# Antibody mutations against ribosomal protein L7ae

The target is 50S ribosomal protein L7ae from a Nitrosopumilales archaeon.

Target sequence: MAKILEKAVKDGMKEGKCIMGTKQAITSVKNSKLIVLSNSIPQDALEKIRGAAKNGKVSTIDFNGSSVELGKLCGVQYRVSTLSLSSMNESDLKSILKESKREVE

Starting Fv, numbered sequentially along each chain: VH: EVQLVESGGGLVQPGGSLRLSCAASEFTIDDYYMSWVRQAPGKGLEWVSVIYWNGNIYYADSVKGRFTISRDSSKNTLYLQMNSLRAEDTAVYYCARDTIFGYFDYWGQGTLVTVSS VL: DIQMTQPPSPLFASVGDRVTITCRASQSIENYLAWYQQKPGKAPKLLIYKASSLQSGVPSRFSGSGSETEFTLTISSLQPDDFATYYCQQYGFAPYTFGQGTKVEIK

Folding the sequences together gives this model.
Amino acid sequence: MAKILEKAVKDGMKEGKCIMGTKQAITSVKNSKLIVLSNSIPQDALEKIRGAAKNGKVSTIDFNGSSVELGKLCGVQYRVSTLSLSSMNESDLKSILKESKREVE
Amino acid sequence: EVQLVESGGGLVQPGGSLRLSCAASEFTIDDYYMSWVRQAPGKGLEWVSVIYWNGNIYYADSVKGRFTISRDSSKNTLYLQMNSLRAEDTAVYYCARDTIFGYFDYWGQGTLVTVSS
Amino acid sequence: DIQMTQPPSPLFASVGDRVTITCRASQSIENYLAWYQQKPGKAPKLLIYKASSLQSGVPSRFSGSGSETEFTLTISSLQPDDFATYYCQQYGFAPYTFGQGTKVEIK
């Protein structure tokens, strides 16, 4: 698991720079730096958020975990299928995106 | 090596109170989820409470309103304040480190709480 | 609350036996299932997480399988060190719940 991603999520949650939920992430995509997707997100929701992210020129990343695990990373007891980060360090963003390109062995 | 050491167990009468402590070493408890899990004599394991890295707290229904989990970052110590104790609270209480995924990778040795007249 | 059911204890076995222990959830927990080993007077020890992932430092004779509601812990060749009680635990939904345990005893 990318520890840089985990730290970015925790920092964003501490600073109030996160939006949880697919519909809310779509509505606020223009303010997003990175959109994090659980591996258990329903296909129709996945298509909608990916379309919105493409139109808004916002990178998406697949979290190596389900919506239960992403929720736990966020510090909540409910599922989180989509998480939007509104700010983050540019070097961390580049590192996260570079590491995600290695998801295929 | 990660270590968790519980203390504060003992004999107490019904309606009494105890405070358990769990001293952690080799990691910072504020960076993890920390739980209390108990085991009645001859019985199985029961989750009691968790405090998340962000300070969010959750309790099992059986202890809600009577038990309070807390931590002291300067002492790297987890606490469980147990009030209004009942006979069914008799158990060995374990301090456990939760991964972000909800399973427990490190456990303390446990401290025995006996609630008896 | 999600109930976790293990078979009645004890389970008698001899060194060298293949031992299987089952665990059933009252509703789907996907793969959010962990297995613990506990010896008398000791704390539980994590063996398996995510139903089938082996925790670091756990011997490869331990394996886990299953998903949804039915899960199995397997010890491929029982060793003297493996006589213990084994608990399953679901961690998909709060409150986290454990099975009642399956004690593996010498035959």

Every structure and outcome here is computed, and none is measured.

## 1. VL Y91W

With Y91W in CDR-L3, computed binding goes up sharply. VL Tyr91 has no steady target contact, whereas the tryptophan hydrogen-bonds through its backbone to target Lys72. The backbones of VL Gly92 and VH Phe101 also gain bonds to Lys72, and VH Tyr52 gains one to target Gln77. The larger ring may help by settling the surrounding loops. This variant becomes the parent sequence.

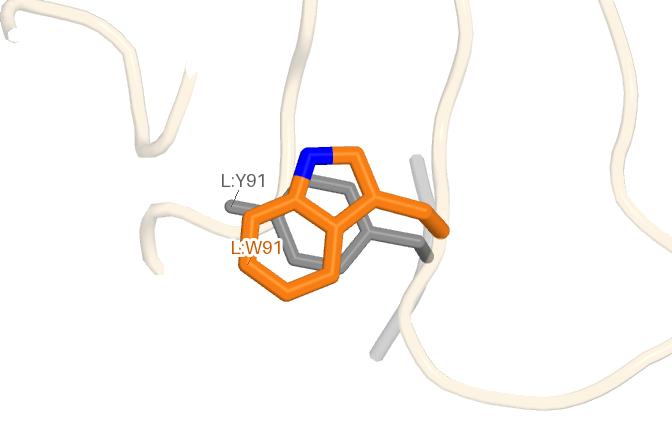
VL Y91W, with the old side chain gray and the new one orange; target residues, blue in other close-ups, are too distant to be drawn. In every panel, a dashed line is a polar contact in that particular model; the discussion ignores those that don't recur across predictions.

## 2. VL F93L

F93L, also in CDR-L3, is predicted to bind far more weakly and is dropped. VL Phe93 lies against target Val68, Lys72, Gln77 and Tyr78, but with leucine the model finds no reliable pose. A smaller, branched side chain probably cannot cover the same surface.

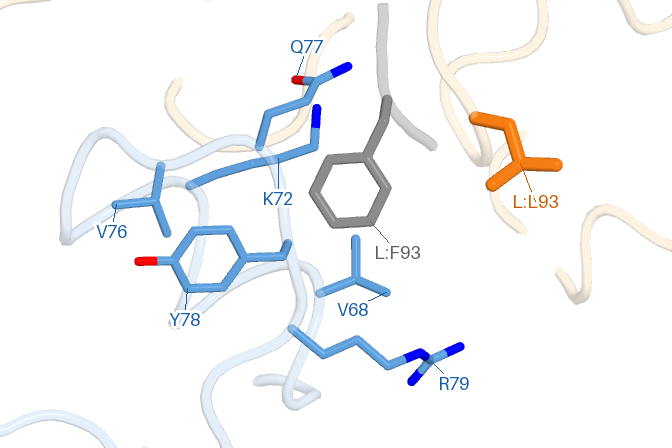
VL F93L laid onto the parent's pose, with target Val68, Lys72, Gln77 and Tyr78.

## 3. VH N54D, F101Y, G102Y and VL Y32W

Combining VH N54D, F101Y and G102Y with VL Y32W gives a variant that underperforms badly in silico, so the parent sequence stays. In the parent, VH Asn54 hydrogen-bonds to the backbone of target Gly75, VH Phe101 rests on Glu69, VH Gly102 grazes Lys72, and VL Tyr32 meets Ser66 and Val68. The variant cannot be placed confidently. Three enlarged side chains might crowd the interface, but no single cause is isolated.

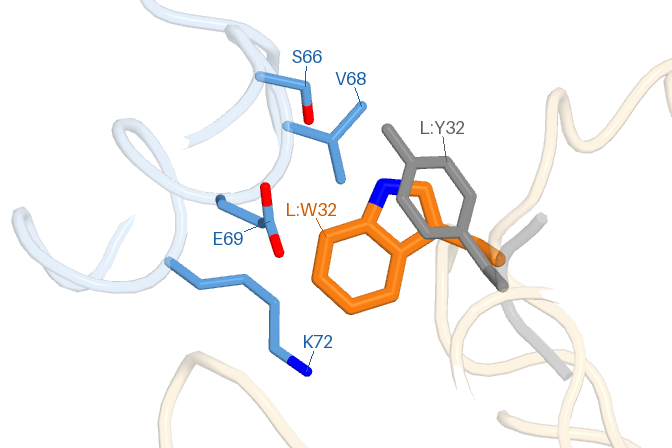
VL Y32W with target Ser66, Val68, Glu69 and Lys72.

## 4. VH Y103P

Y103P in CDR-H3 outperforms the parent sequence in silico and replaces it. Neither residue touches the target steadily, so the effect seems indirect: proline may restrict the loop's shape. VH Ile100 now packs against target Lys72, and VH Trp53 gains packing with Leu73 and a hydrogen bond to the Lys72 backbone. VH Phe101 loses its bond to Lys72.

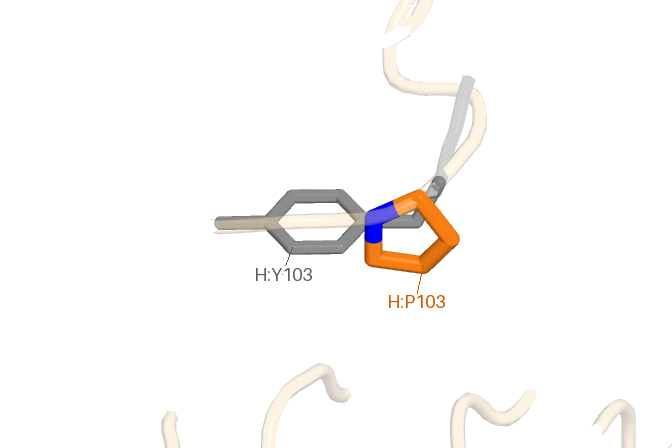
VH Y103P, with no target residue near enough to draw.

## 5. VH Y33H, N54H, Y58L and I100D

When VH takes Y33H, N54H, Y58L and I100D, computed binding goes down, and the mutations are discarded. VH His33 preserves the tyrosine's contacts with target Lys72, and VH Leu58 still touches Gln77. VH His54 trades Gly75 for Met13 and Cys74, while VH Asp100 gives up packing on Lys72 and forms a salt bridge with Lys10. VH Tyr52 and Trp53 each lose a hydrogen bond. A new charge pair evidently does not guarantee a net gain.

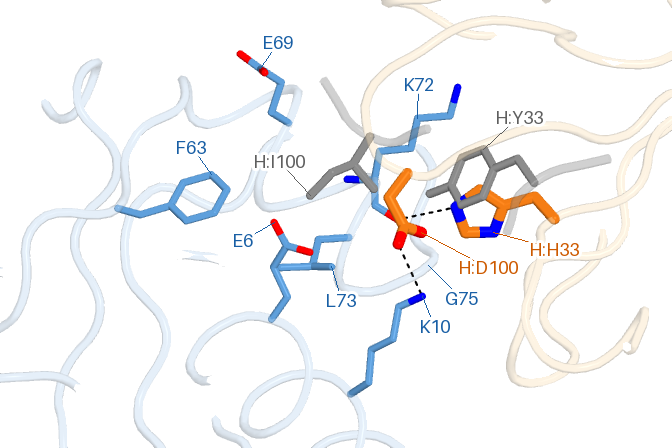
VH I100D and Y33H with target Lys10, Lys72 and Leu73.

## 6. VH W53F

By the model, W53F in CDR-H2 is much less likely to bind, and it is set aside. VH Trp53 lies against target Lys10, Lys14, Leu73, Cys74 and Gly75 and hydrogen-bonds to the backbones of Lys72 and Leu73. Phenylalanine is smaller and lacks the indole NH, which may matter in this parent sequence. No dependable pose emerges.

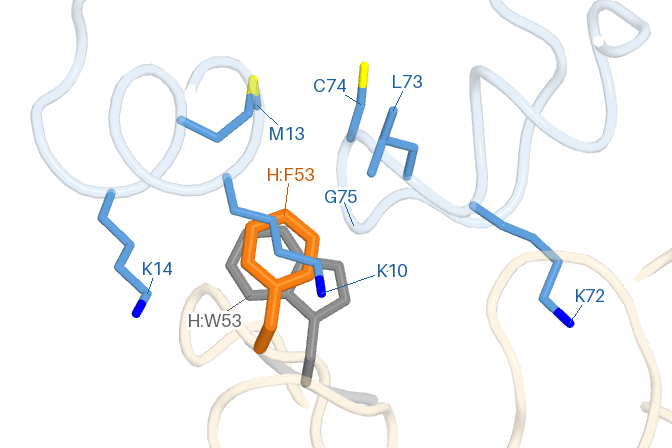
VH W53F with target Lys10, Lys14, Leu73, Cys74 and Gly75.

## 7. VH D31Y, N54L, Y58S and VL W91E

The variant with VH D31Y, N54L and Y58S plus VL W91E is predicted to bind more weakly and is not kept. VH Tyr31 and VL Glu91 retain the backbone bonds to target Lys10 and Lys72, respectively. VH Leu54 adds packing with Met13 and Lys14 but loses the hydrogen bond to Gly75, and VH Ser58 hardly reaches Gln77, which the tyrosine packed against. Either loss could contribute.

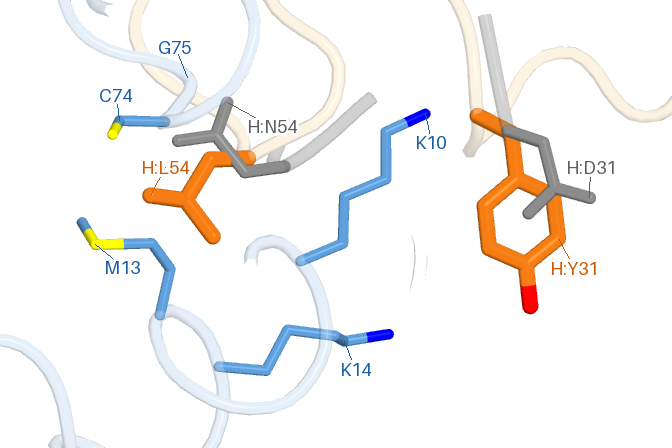
VH N54L and D31Y with target Lys10, Met13, Lys14 and Gly75.

## 8. VH D31Y, Y33D, I100E and VL Y32M

VH D31Y, Y33D and I100E with VL Y32M send computed binding steeply down, leaving the parent sequence in place. In the parent, VH Asp31 bonds through its backbone to target Lys10, VH Tyr33 and Ile100 pack against Lys72, and VL Tyr32 contacts Ser66, Val68 and Glu69. The variant's pose is uncertain. Two new carboxylates may be poor substitutes for the packing around Lys72, despite its positive charge.

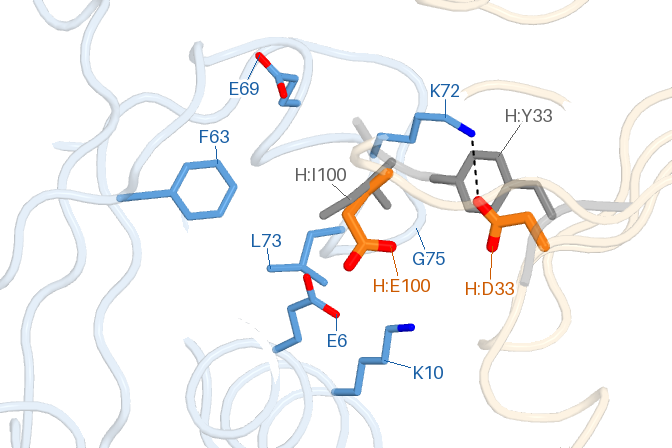
VH I100E and Y33D with target Lys10, Lys72 and Leu73.

## 9. VH Y32D, W53F and VL Y32L, A94G

Together, VH Y32D and W53F with VL Y32L and A94G are predicted to bind more tightly, giving a new parent sequence. VH Phe53 keeps the tryptophan's packing without its hydrogen bonds. VL Leu32 likewise keeps packing on target Val68 and Glu69 but loses the bonds to Ser66 and Glu69. VL Gly94 drops a backbone bond to Gln77, and VH position 32 shifts from brushing Lys3 to brushing Lys10. VH Tyr33 gains packing with Lys10, and VH Tyr52 with Lys72 and Val76.

The contacts do not clearly explain the gain. W53F fared badly alone, so its effect apparently depends on the accompanying mutations.

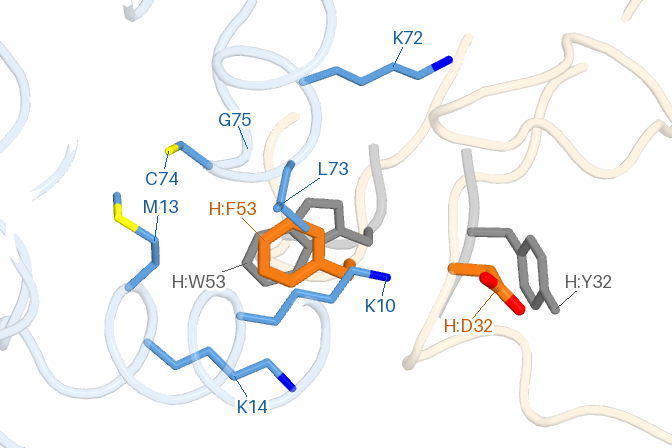
VH W53F and Y32D with target Lys10, Lys14, Leu73 and Cys74.

## 10. VH D31L, Y33F, Y52Q and F101V

With VH D31L, Y33F, Y52Q and F101V, the variant is far less likely to bind, by the model, and is rejected. It has no convincing pose. The mutations remove the VH Tyr33 hydroxyl, the VH Tyr52 ring that spans target Lys72 and Gly75 to Gln77, and the VH Phe101 ring on Glu69. Losing so much aromatic surface is a plausible cause, though the mutations cannot be separated.

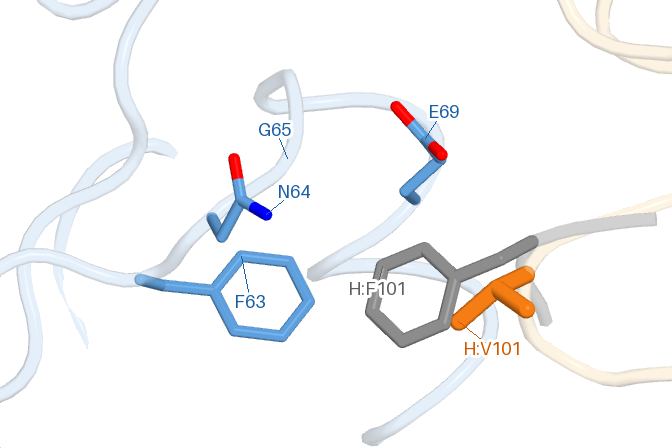
VH F101V laid onto the parent's pose, with target Phe63 and Glu69.

## 11. VL L32N

L32N in CDR-L1 leaves computed binding about level, so leucine stays. VL Leu32 packs against target Val68 and Glu69, which the polar asparagine only skims. That packing seems to contribute little here.

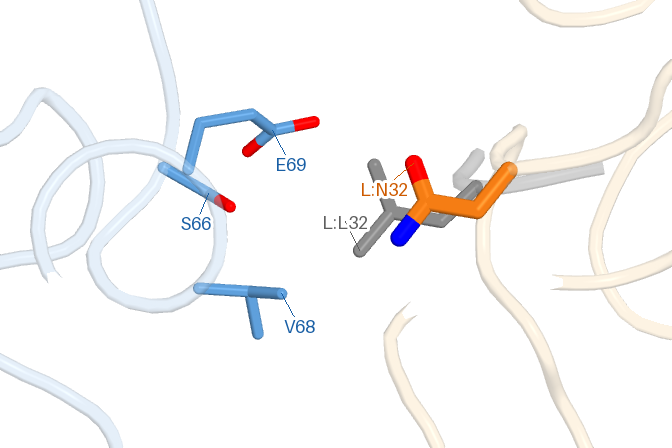
VL L32N with target Ser66, Val68 and Glu69.

## 12. VH Y58W and I100V

The pair VH Y58W and I100V outperforms the parent sequence in silico and is carried forward. VH Trp58 keeps the packing on target Gln77 and adds a hydrogen bond, which suits an indole beside an amide. The shorter VH Val100 holds Leu73 but releases Glu6, and VH Tyr52 loses Val76. The new bond is a tempting explanation, but neither mutation is tested alone.

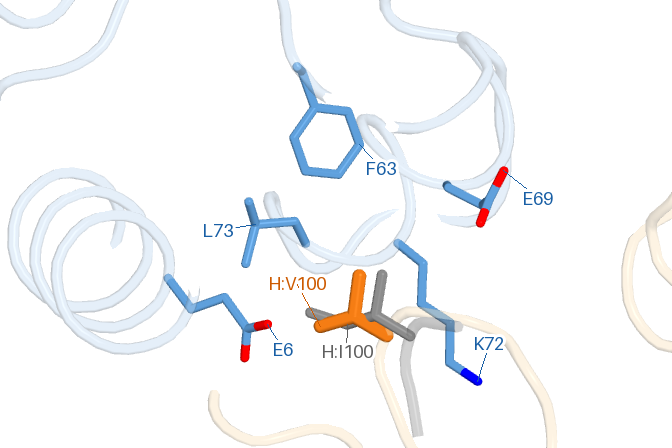
VH I100V with target Glu6, Lys72 and Leu73.

## 13. VL K50T

K50T in CDR-L2 is predicted to bind about as tightly as the parent sequence, which is retained. VL Lys50 forms a salt bridge with target Glu69 and a hydrogen bond to the Asn64 backbone, while threonine scarcely reaches Glu69. Competition from water may make these polar contacts worth little.

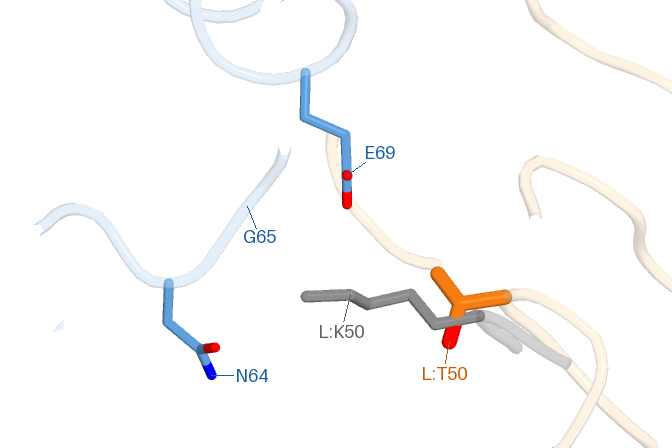
VL K50T with target Asn64, Gly65 and Glu69.

## 14. VH D32N

For D32N in CDR-H1, computed binding is essentially unchanged, and aspartate remains. In the current parent sequence, VH Asp32 forms a salt bridge with target Lys10, whereas neutral asparagine makes no lasting contact. This charge pair also appears dispensable.

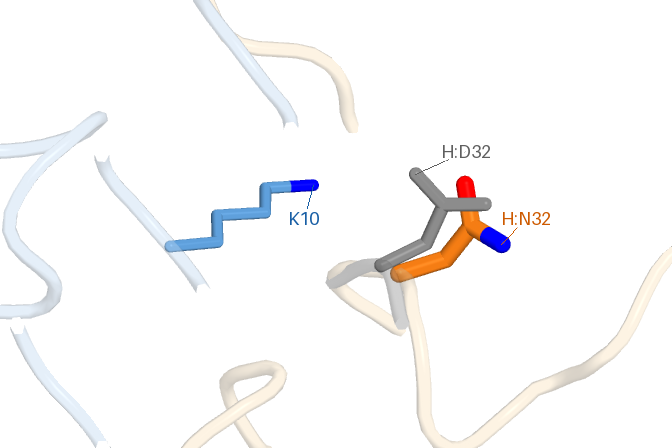
VH D32N with target Lys10.

## 15. VH D98G

D98G in CDR-H3 underperforms by a wide margin in silico and is not adopted. VH Asp98 forms a salt bridge with target Lys72, which glycine cannot supply. VH Tyr52 also loses its packing on Lys72, and VH Trp58 its bond to Gln77. The aspartate probably anchors a lysine that much of the interface surrounds, though glycine may also loosen the loop.

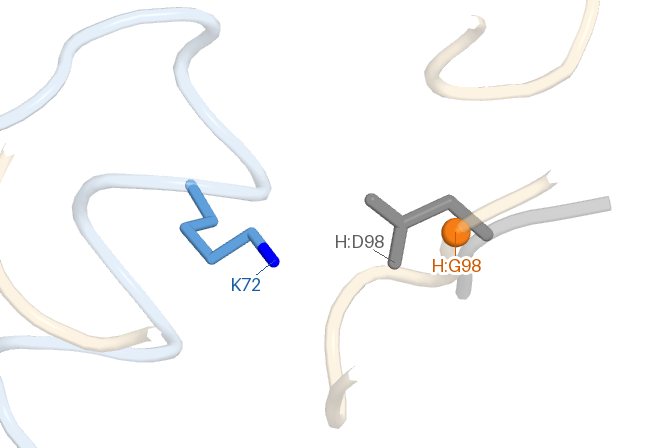
VH D98G with target Lys72.

## What the predictions favor

The best design is variant 12, predicted to bind far more tightly than the start, with a confidently modelled interface. It carries VH Y32D, W53F, Y58W, I100V and Y103P, and VL Y32L, Y91W and A94G.

Final sequence: VH: EVQLVESGGGLVQPGGSLRLSCAASEFTIDDDYMSWVRQAPGKGLEWVSVIYFNGNIWYADSVKGRFTISRDSSKNTLYLQMNSLRAEDTAVYYCARDTVFGPFDYWGQGTLVTVSS VL: DIQMTQPPSPLFASVGDRVTITCRASQSIENLLAWYQQKPGKAPKLLIYKASSLQSGVPSRFSGSGSETEFTLTISSLQPDDFATYYCQQWGFGPYTFGQGTKVEIK

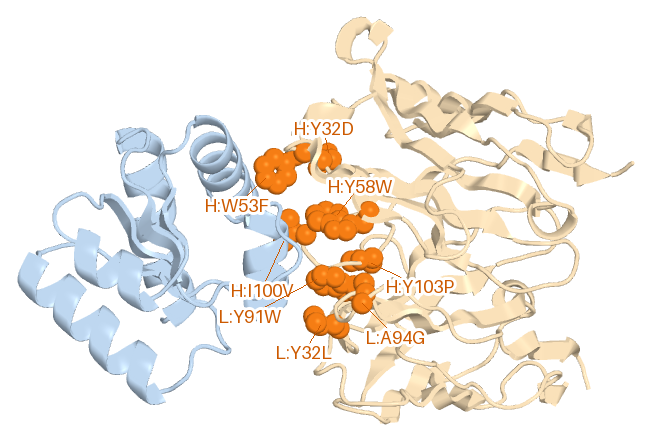
The final complex, with the target pale blue, the binder pale orange and side chains that differ from the start as orange spheres.

The predictions favor a binder built around target Lys72, with a carboxylate at VH 98 and the aromatic VH Tyr33, VH Tyr52, VL Trp91 and VL Tyr96 around it. VH 53 carries an aromatic ring against target Lys10, Lys14 and Leu73 to Gly75, with the choice of ring depending on context. VH Asn54 and Asn56 bond to the Gly75 backbone, and VH Trp58 suits Gln77. Phenylalanine is favored at VL 93, by target Val68, and proline at VH 103, away from direct contact.

VL 32, VL 50 and VH 32 each tolerate the small polar replacement tested. The predictions argue against removing VH Asp98, shrinking VL Phe93 or stripping several aromatic contacts together. They also disfavor acids at VH 100, although those appear only alongside other mutations.